# Designing a helical minibinder against a transposase

The target was a transposase, possibly a single domain of the full protein.

Target sequence: MKKRFSDEQIISILREAEDGVSARELCRKHAISDATFYSWRKKFGGMEVPEVKRLKSLEEENARLKKLLAEAMLDKEALQVALGRKY

The site lay mainly along a helical stretch where leucines and alanines are interspersed with charged residues, and it took in a neighbouring loop. The starting binder had 94 residues, arranged as two helices joined by a loop.

Starting design: GEEEEEEIEELKELLEKLEKKIEEIQEAAEEIEEILEEIEEEEEEDEENGGVKSEGDIELKMDLKALLIAILLLISEVEGLKEEVKEFIEEVEG

A model of the two together, with the target as the first chain:
Amino acid sequence: MKKRFSDEQIISILREAEDGVSARELCRKHAISDATFYSWRKKFGGMEVPEVKRLKSLEEENARLKKLLAEAMLDKEALQVALGRKY
Amino acid sequence: GEEEEEEIEELKELLEKLEKKIEEIQEAAEEIEEILEEIEEEEEEDEENGGVKSEGDIELKMDLKALLIAILLLISEVEGLKEEVKEFIEEVEG
């Protein structure tokens, strides 16, 4: 799946804000919403690229684990139902 | 009979499918635990240097720790179901 902005780009934009470029100017320049910019600042502010990559990796694994867990719970239910028909 | 053997095979297939899924979950959980340890070690260094901690990290860590607990509970339930399948097979094949 294709991401619109790379981790390096996000950190570069946040660094421009730290250097004094206004949030309004950055949002216009990079075609992002105010909500997107402030979400990035809140989530990634003060981070280096390796830290952002680890955080994003953890988020992706969290989502995958939730999906796998839900699938396992459905498989467990199917087994319980099959046992109940015999019981 | 023939019907009971098909039912036993269905139970074995369902259990095998579930056990394979649990193996995938355990592998993902181990990978997540390694990443968490790296992040927590890095946070300790940042605190010594006056670093600022992100609020998003805290919520994600709590979610992951809750999921790890849920996985342990699921494994315990599956072990119980494995015994129930075994008992059913013994009653039928006896």

All structures and binding outcomes described here were computed, and none was measured. Every edit was made to the binder, and residues belonging to the target are identified as such.

## 1. I35E and L67T

I35, in helix 1, rested on target L58, while L67, in helix 2, lay against target L65 and K66. Introducing these edits was predicted to raise binding, and the mutant replaced the starting design as the running best.

E35 still touched target L58. T67 kept target L65 and formed a hydrogen bond to target N62, as did binder D63. A small hydroxyl-bearing side chain plausibly suited that polar amide better than leucine, although neither edit was tested alone.

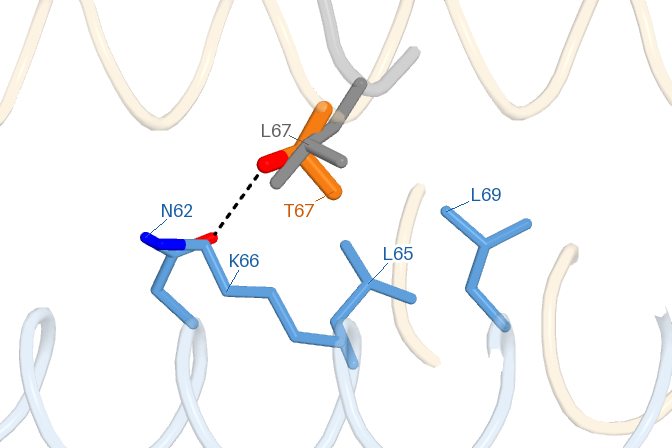
L67T is shown near target N62, L65, K66 and L69, with the old side chain in gray, the new one in orange and target residues in blue. Only one of the repeated predictions is pictured each time, with dashes for its possible hydrogen bonds; the text follows the consensus of the predictions, so the two can differ.

## 2. L11W, L15G and D63F

L11 touched target A82 and L83, and L15 touched target L79. D63 had a hydrogen bond to target N62 and a salt bridge to target K66. In the prediction, the binder bearing these edits fell far short of the running best and was dropped.

The complex could not be modelled reliably, so there were no new contacts to read. Crowding by tryptophan, a helix loosened by glycine and the loss of aspartate's polar bonds were all possible causes.

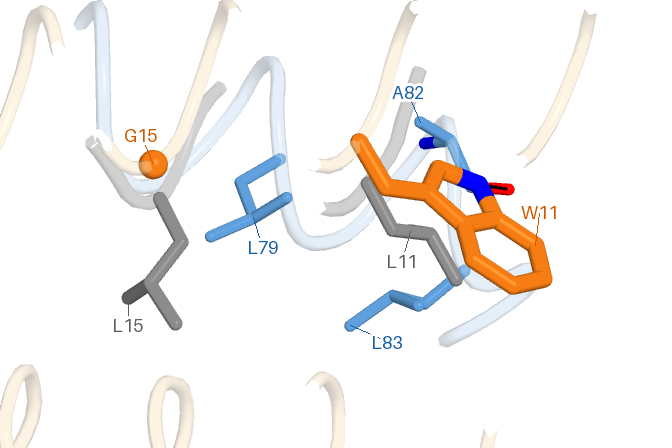
L11W and L15G are shown with target L79, A82 and L83.

## 3. L11A and L18F

L11 sat against target A82 and L83, and L18 against target A72, D75 and K76. The computed consequence of these edits was preserved binding, so the running best stayed.

A11 only grazed target L79 and L83, while F18 kept the leucine's partners. Binder F88 shifted from target K86 to L83, which may have made up for the smaller side chain at 11.

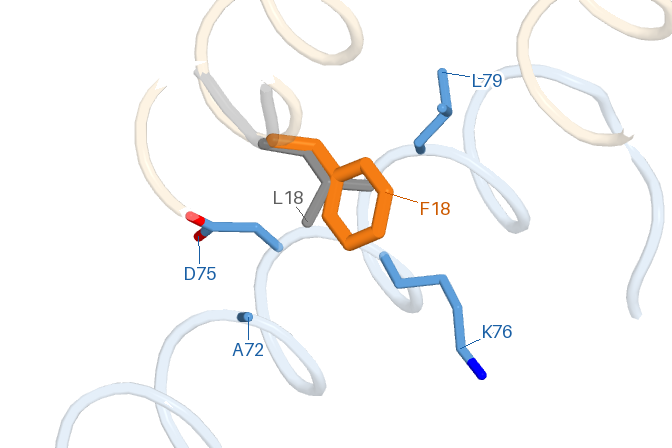
L18F is shown with target A72, D75, K76 and L79.

## 4. E10D and F88Y

E10 formed a salt bridge with target R85, and F88 leaned on target K86. These edits were predicted to leave binding intact and were not adopted.

The shorter D10 had no lasting contact, and Y88 merely brushed target L83. Both original contacts lay at the edge of the site and apparently contributed little.

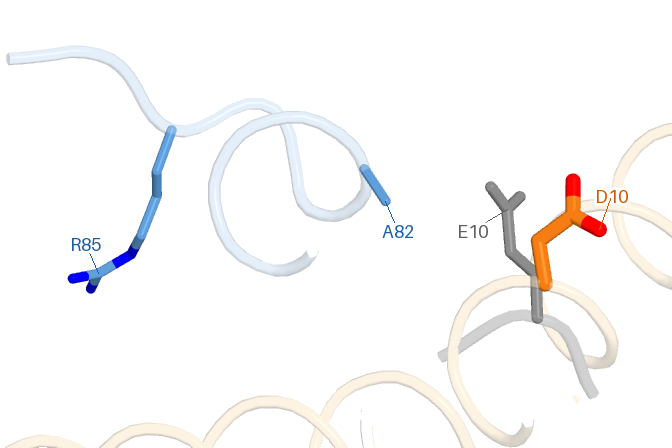
E10D is shown with target A82 and R85.

## 5. E7Q and I71T

E7 lay against target K86, and I71 against target L65. The binder bearing these edits outperformed the running best in the prediction, and both were carried forward.

Q7 formed hydrogen bonds to the backbone of target A82 and L83 and touched target Y87. T71 made only glancing contact with target L65 and L69, while binder I25 regained target L65. Unlike glutamate, glutamine can donate hydrogen bonds to backbone carbonyls, a plausible source of the gain, though I71T could also have contributed.

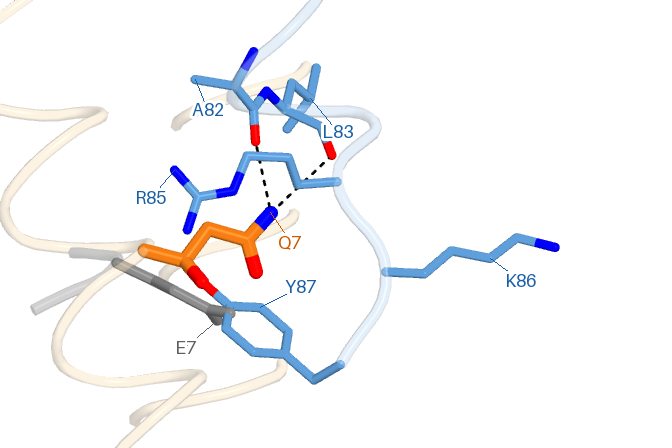
E7Q is shown with target A82, L83, R85, K86 and Y87.

## 6. E3A and L64S

E3 touched target Y87, and L64 touched target L58 and N62. The modelled result was preserved binding, and neither edit was kept.

A3 had no persistent partner, while S64 still reached target L58. Binder I32 and A28 picked up target L58 and L65 respectively, perhaps offsetting the loss of leucine's bulk.

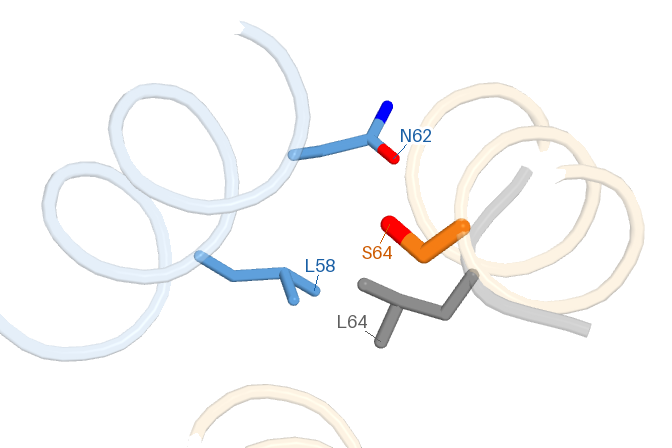
L64S is shown with target L58 and N62.

## 7. I32L, G51K and D57Q

I32 rested on target E61 and L65. G51, in the loop, had no regular contact, and D57 only skimmed target M47 and L55. Introducing these edits was predicted to raise binding, and the mutant became the running best.

L32 added target N62 to its partners, and K51 formed a salt bridge with target E51. Q57 settled against target M47, as did binder S54. Charge pairing and a neutral side chain beside methionine both made chemical sense, but the credit could not be divided among the edits.

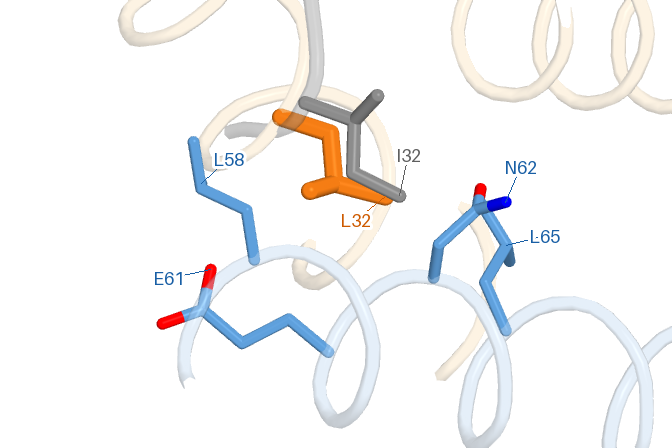
I32L is shown with target L58, E61, N62 and L65.

## 8. E24I and L64H

E24 lay on target L68, and L64 on target N62. The binder bearing these edits was predicted to underperform the running best and was set aside.

I24 hardly reached target L68. H64 formed a hydrogen bond to target N62, but binder T67 lost its own, and binder I25 lost target L69. Histidine may simply have traded one bond for another while disturbing nearby packing, though E24I could equally have been responsible.

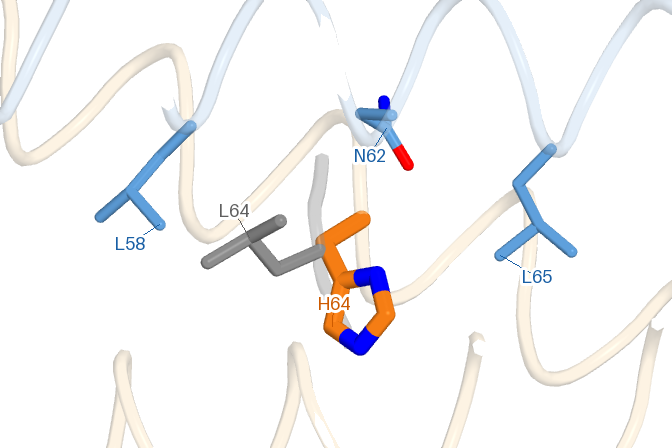
L64H is shown with target L58, N62 and L65.

## 9. E47G and E84K

E47 had no consistent target contact, and E84 only brushed target L83. The predicted consequence was preserved binding, with no change of running best.

G47 remained unengaged, and K84 brushed the same leucine. Even a charge reversal was tolerated, probably because both positions lay outside the core of the interface.

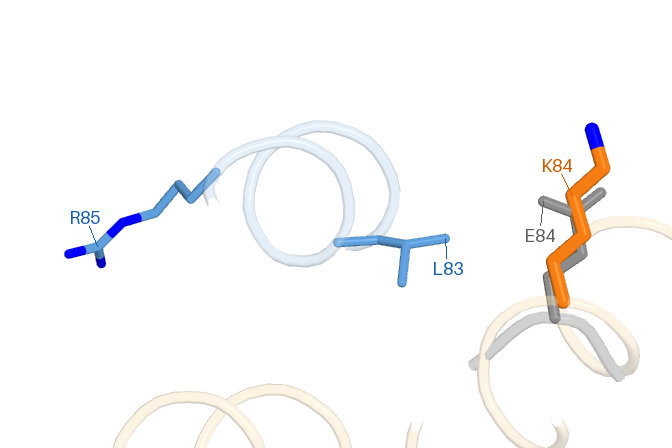
E84K is shown with target L83 and R85.

## 10. L11G and L64G

L11 covered target A82 and L83, and L64 touched target N62. Introducing the two glycines was predicted to lower binding, and they were discarded.

G11 and G64 barely reached target L79 and N62 respectively, and binder E35 lost a salt bridge to target R54. Alanine at 11 and serine at 64 had each been tolerated in other mutants. The cost may therefore have come from glycine's poor fit in helices, or from trimming both sites at once.

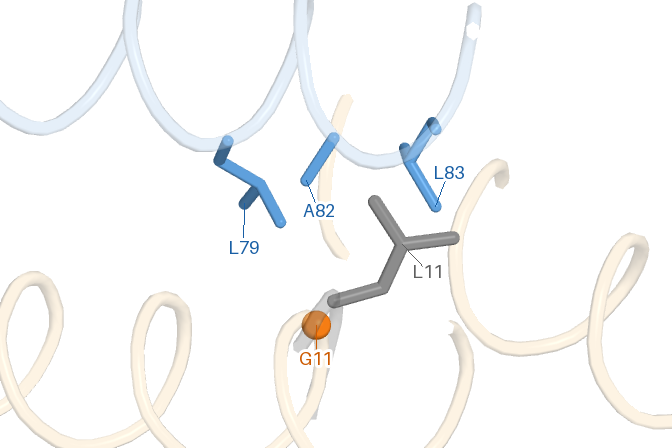
L11G is shown with target L79, A82 and L83.

## 11. L18W, I25R and L32M

L18 contacted target A72, D75 and K76; I25 contacted target L65, L68 and L69; and L32 contacted target E61, N62 and L65. The binder bearing these edits underperformed the running best in the modelling and was not kept.

W18 shifted to target D75 and L79, and M32 lost target N62. R25 formed a hydrogen bond to the backbone of target L68, touched target A72 and paired with target D75, while binder K21 lost its salt bridge to target E71. Giving up leucine packing for a charged side chain was a plausible cost, but the bulky tryptophan or the methionine may have shared the blame.

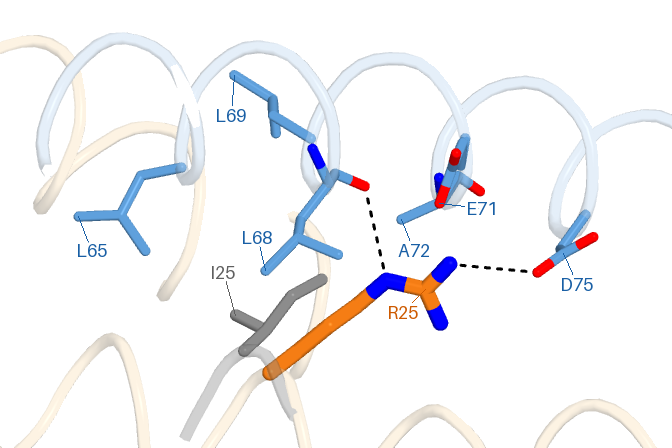
I25R is shown with target L65, L68, L69, E71, A72 and D75.

## 12. L74F and K86L

L74 lay against target L69 and K76, while binder K86 had no stable contact. The computed consequence was preserved binding, and the running best stood.

F74 extended its reach to target A72 and M73, and L86 stayed clear of the target. The ring evidently had room, but the contacts did not explain why wider coverage brought no gain.

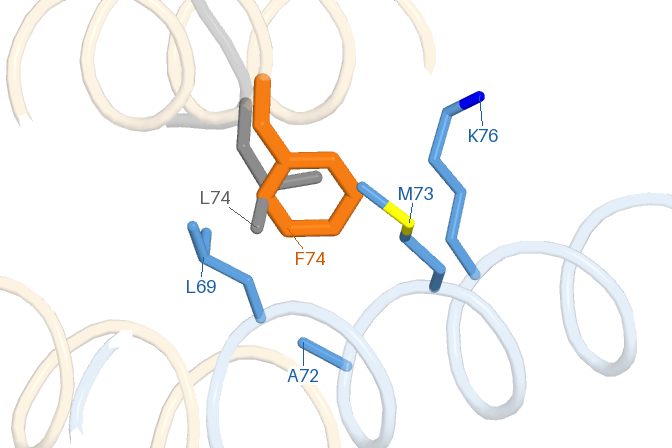
L74F is shown with target L69, A72, M73 and K76.

## 13. E42S, L60Q and L64S

E42 formed a salt bridge with target R54. L60 rested on target L55, L58 and E59, and L64 on target N62. These edits were predicted to lower binding and were not carried forward.

S42 scarcely touched target R54, and binder E35 and E38 also lost their salt bridges to it. Q60 kept the leucine's neighbours, and S64 touched target L58. Since L64S had been tolerated on an earlier background, the likelier causes were the disrupted acidic cluster or a polar glutamine against the target's leucines.

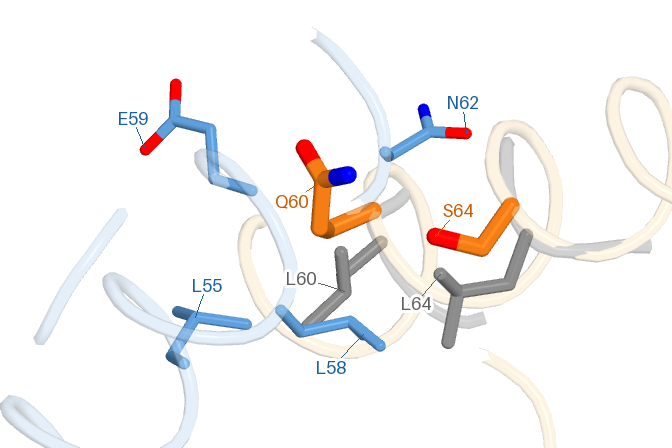
L60Q and L64S are shown with target L55, L58, E59 and N62.

## 14. E3A and I25V

E3 by now had no steady partner, while I25 spanned target L65, L68 and L69. The binder bearing these edits was predicted to perform like the running best and did not replace it.

A3 touched target Y87. V25 kept only target L68, and binder L18 lost target A72. A smaller side chain apparently sufficed at 25 when it remained hydrophobic.

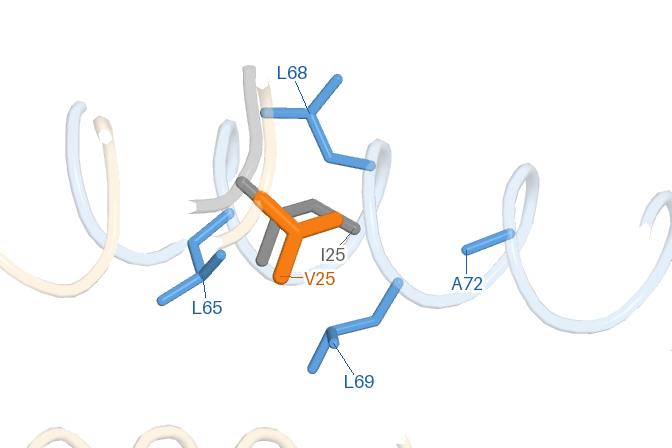
I25V is shown with target L65, L68, L69 and A72.

## 15. E3A and E31D

E3 was free of the target, and E31 sat near the similarly charged target E61. The modelled consequence was preserved binding, so neither edit was adopted.

Neither A3 nor D31 held a contact. Shortening the acid removed the close approach of like charges without benefit, suggesting that any repulsion had been mild.

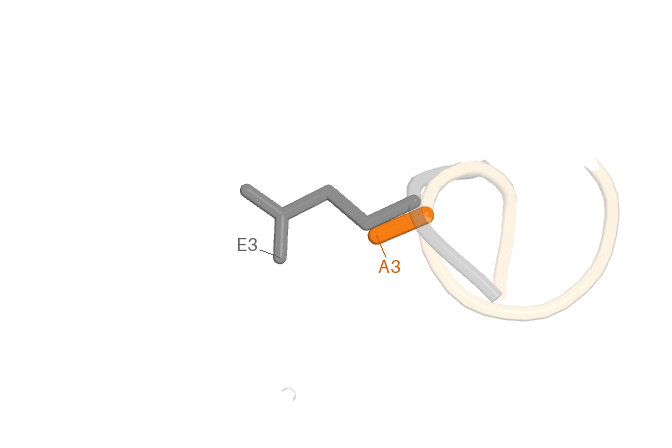
E3A is shown with no target residue near enough to draw.

## 16. I25V and L74F

I25 touched target L65, L68 and L69, and L74 touched target L69 and K76. Introducing these edits together was expected to leave binding intact, and the running best was retained.

V25 again kept only target L68, and F74 again added target A72 and M73. Each edit had also been tolerated without the other, so compensation between them seemed unnecessary.

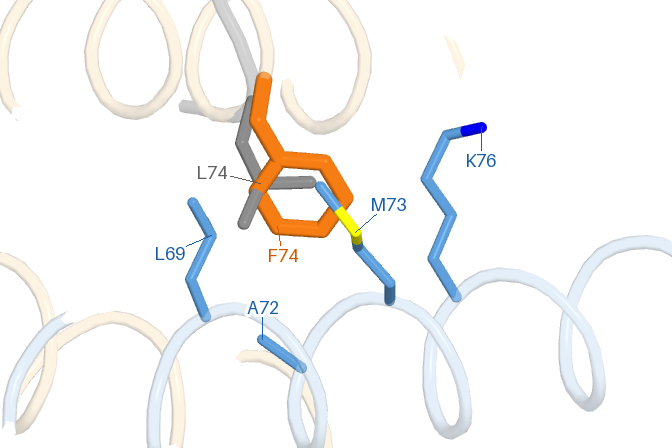
L74F is shown with target L69, A72, M73 and K76.

## 17. L14V and E55L

L14 rested on target A78 and L79. E55 lay against target K42 and shared a backbone hydrogen bond with it. The binder bearing these edits performed like the running best in the prediction and was not taken further.

Both new residues kept those contacts. Valine apparently supplied enough hydrophobic surface, and the backbone bond at 55 did not need an acidic side chain.

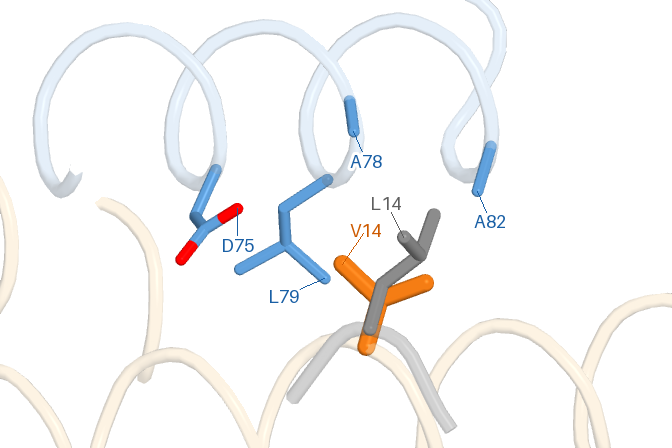
L14V is shown with target D75, A78, L79 and A82.

## 18. I25V and E87A

I25 lay across target L65, L68 and L69, while E87 had no regular contact. The predicted consequence was preserved binding, leaving the running best unchanged.

V25 once more touched only target L68, and A87 remained unengaged. This supported the inference that position 25 did not need isoleucine's full reach.

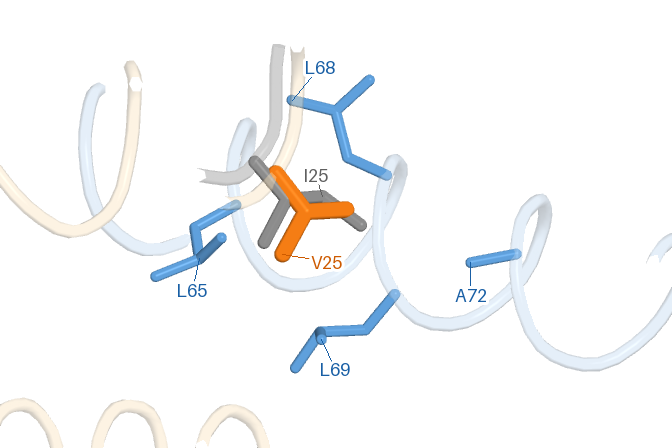
I25V is shown with target L65, L68, L69 and A72.

## The best design and what the target favored

The best design was mutant 7, carrying E7Q, I32L, I35E, G51K, D57Q, L67T and I71T. It was predicted to bind far better than the starting design, with a confidently modelled interface.

Final design: GEEEEEQIEELKELLEKLEKKIEEIQEAAEELEEELEEIEEEEEEDEENGKVKSEGQIELKMDLKATLIATLLLISEVEGLKEEVKEFIEEVEG

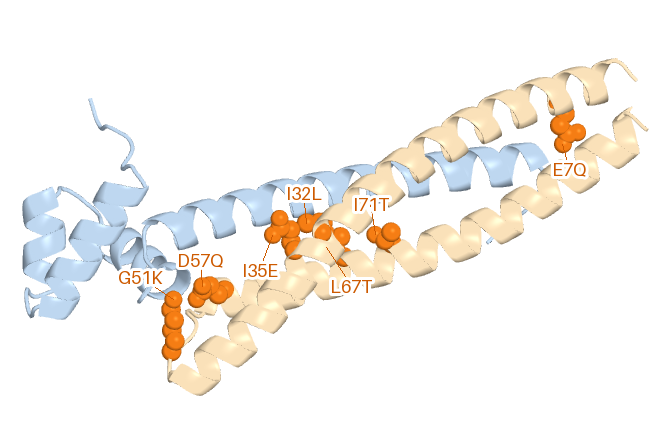
The whole final complex is shown with the target in pale blue, the binder in pale orange and side chains that differ from the start as orange spheres.

The predictions favored hydrophobic side chains along the target's leucine-rich face. Binder L11, L14, L15, L18, I25 and L32 covered the stretch from target L83 back to L65, with L60, L74 and L81 contributing from helix 2. Moderate size changes were tolerated, including alanine at 11, valine at 14 or 25 and phenylalanine at 18 or 74, but none of those mutants improved predicted binding.

Around that face, the favored designs matched polar groups to specific partners. Binder Q7 bonded to the backbone of target A82, D63 and T67 to target N62, and K51 to target E51, while the neutral Q57 lay against target M47. Acids at binder positions 35, 38 and 42 surrounded target R54.

The predictions argued against glycine in the contacting helices, tryptophan at 11 or 18, arginine at 25, histidine at 64, and removing the acid at 42 while making 60 polar. These warnings all came from combined edits, so no single substitution was established as the cause. Edits at peripheral binder positions such as 3, 47, 84, 86 and 87 made little predicted difference.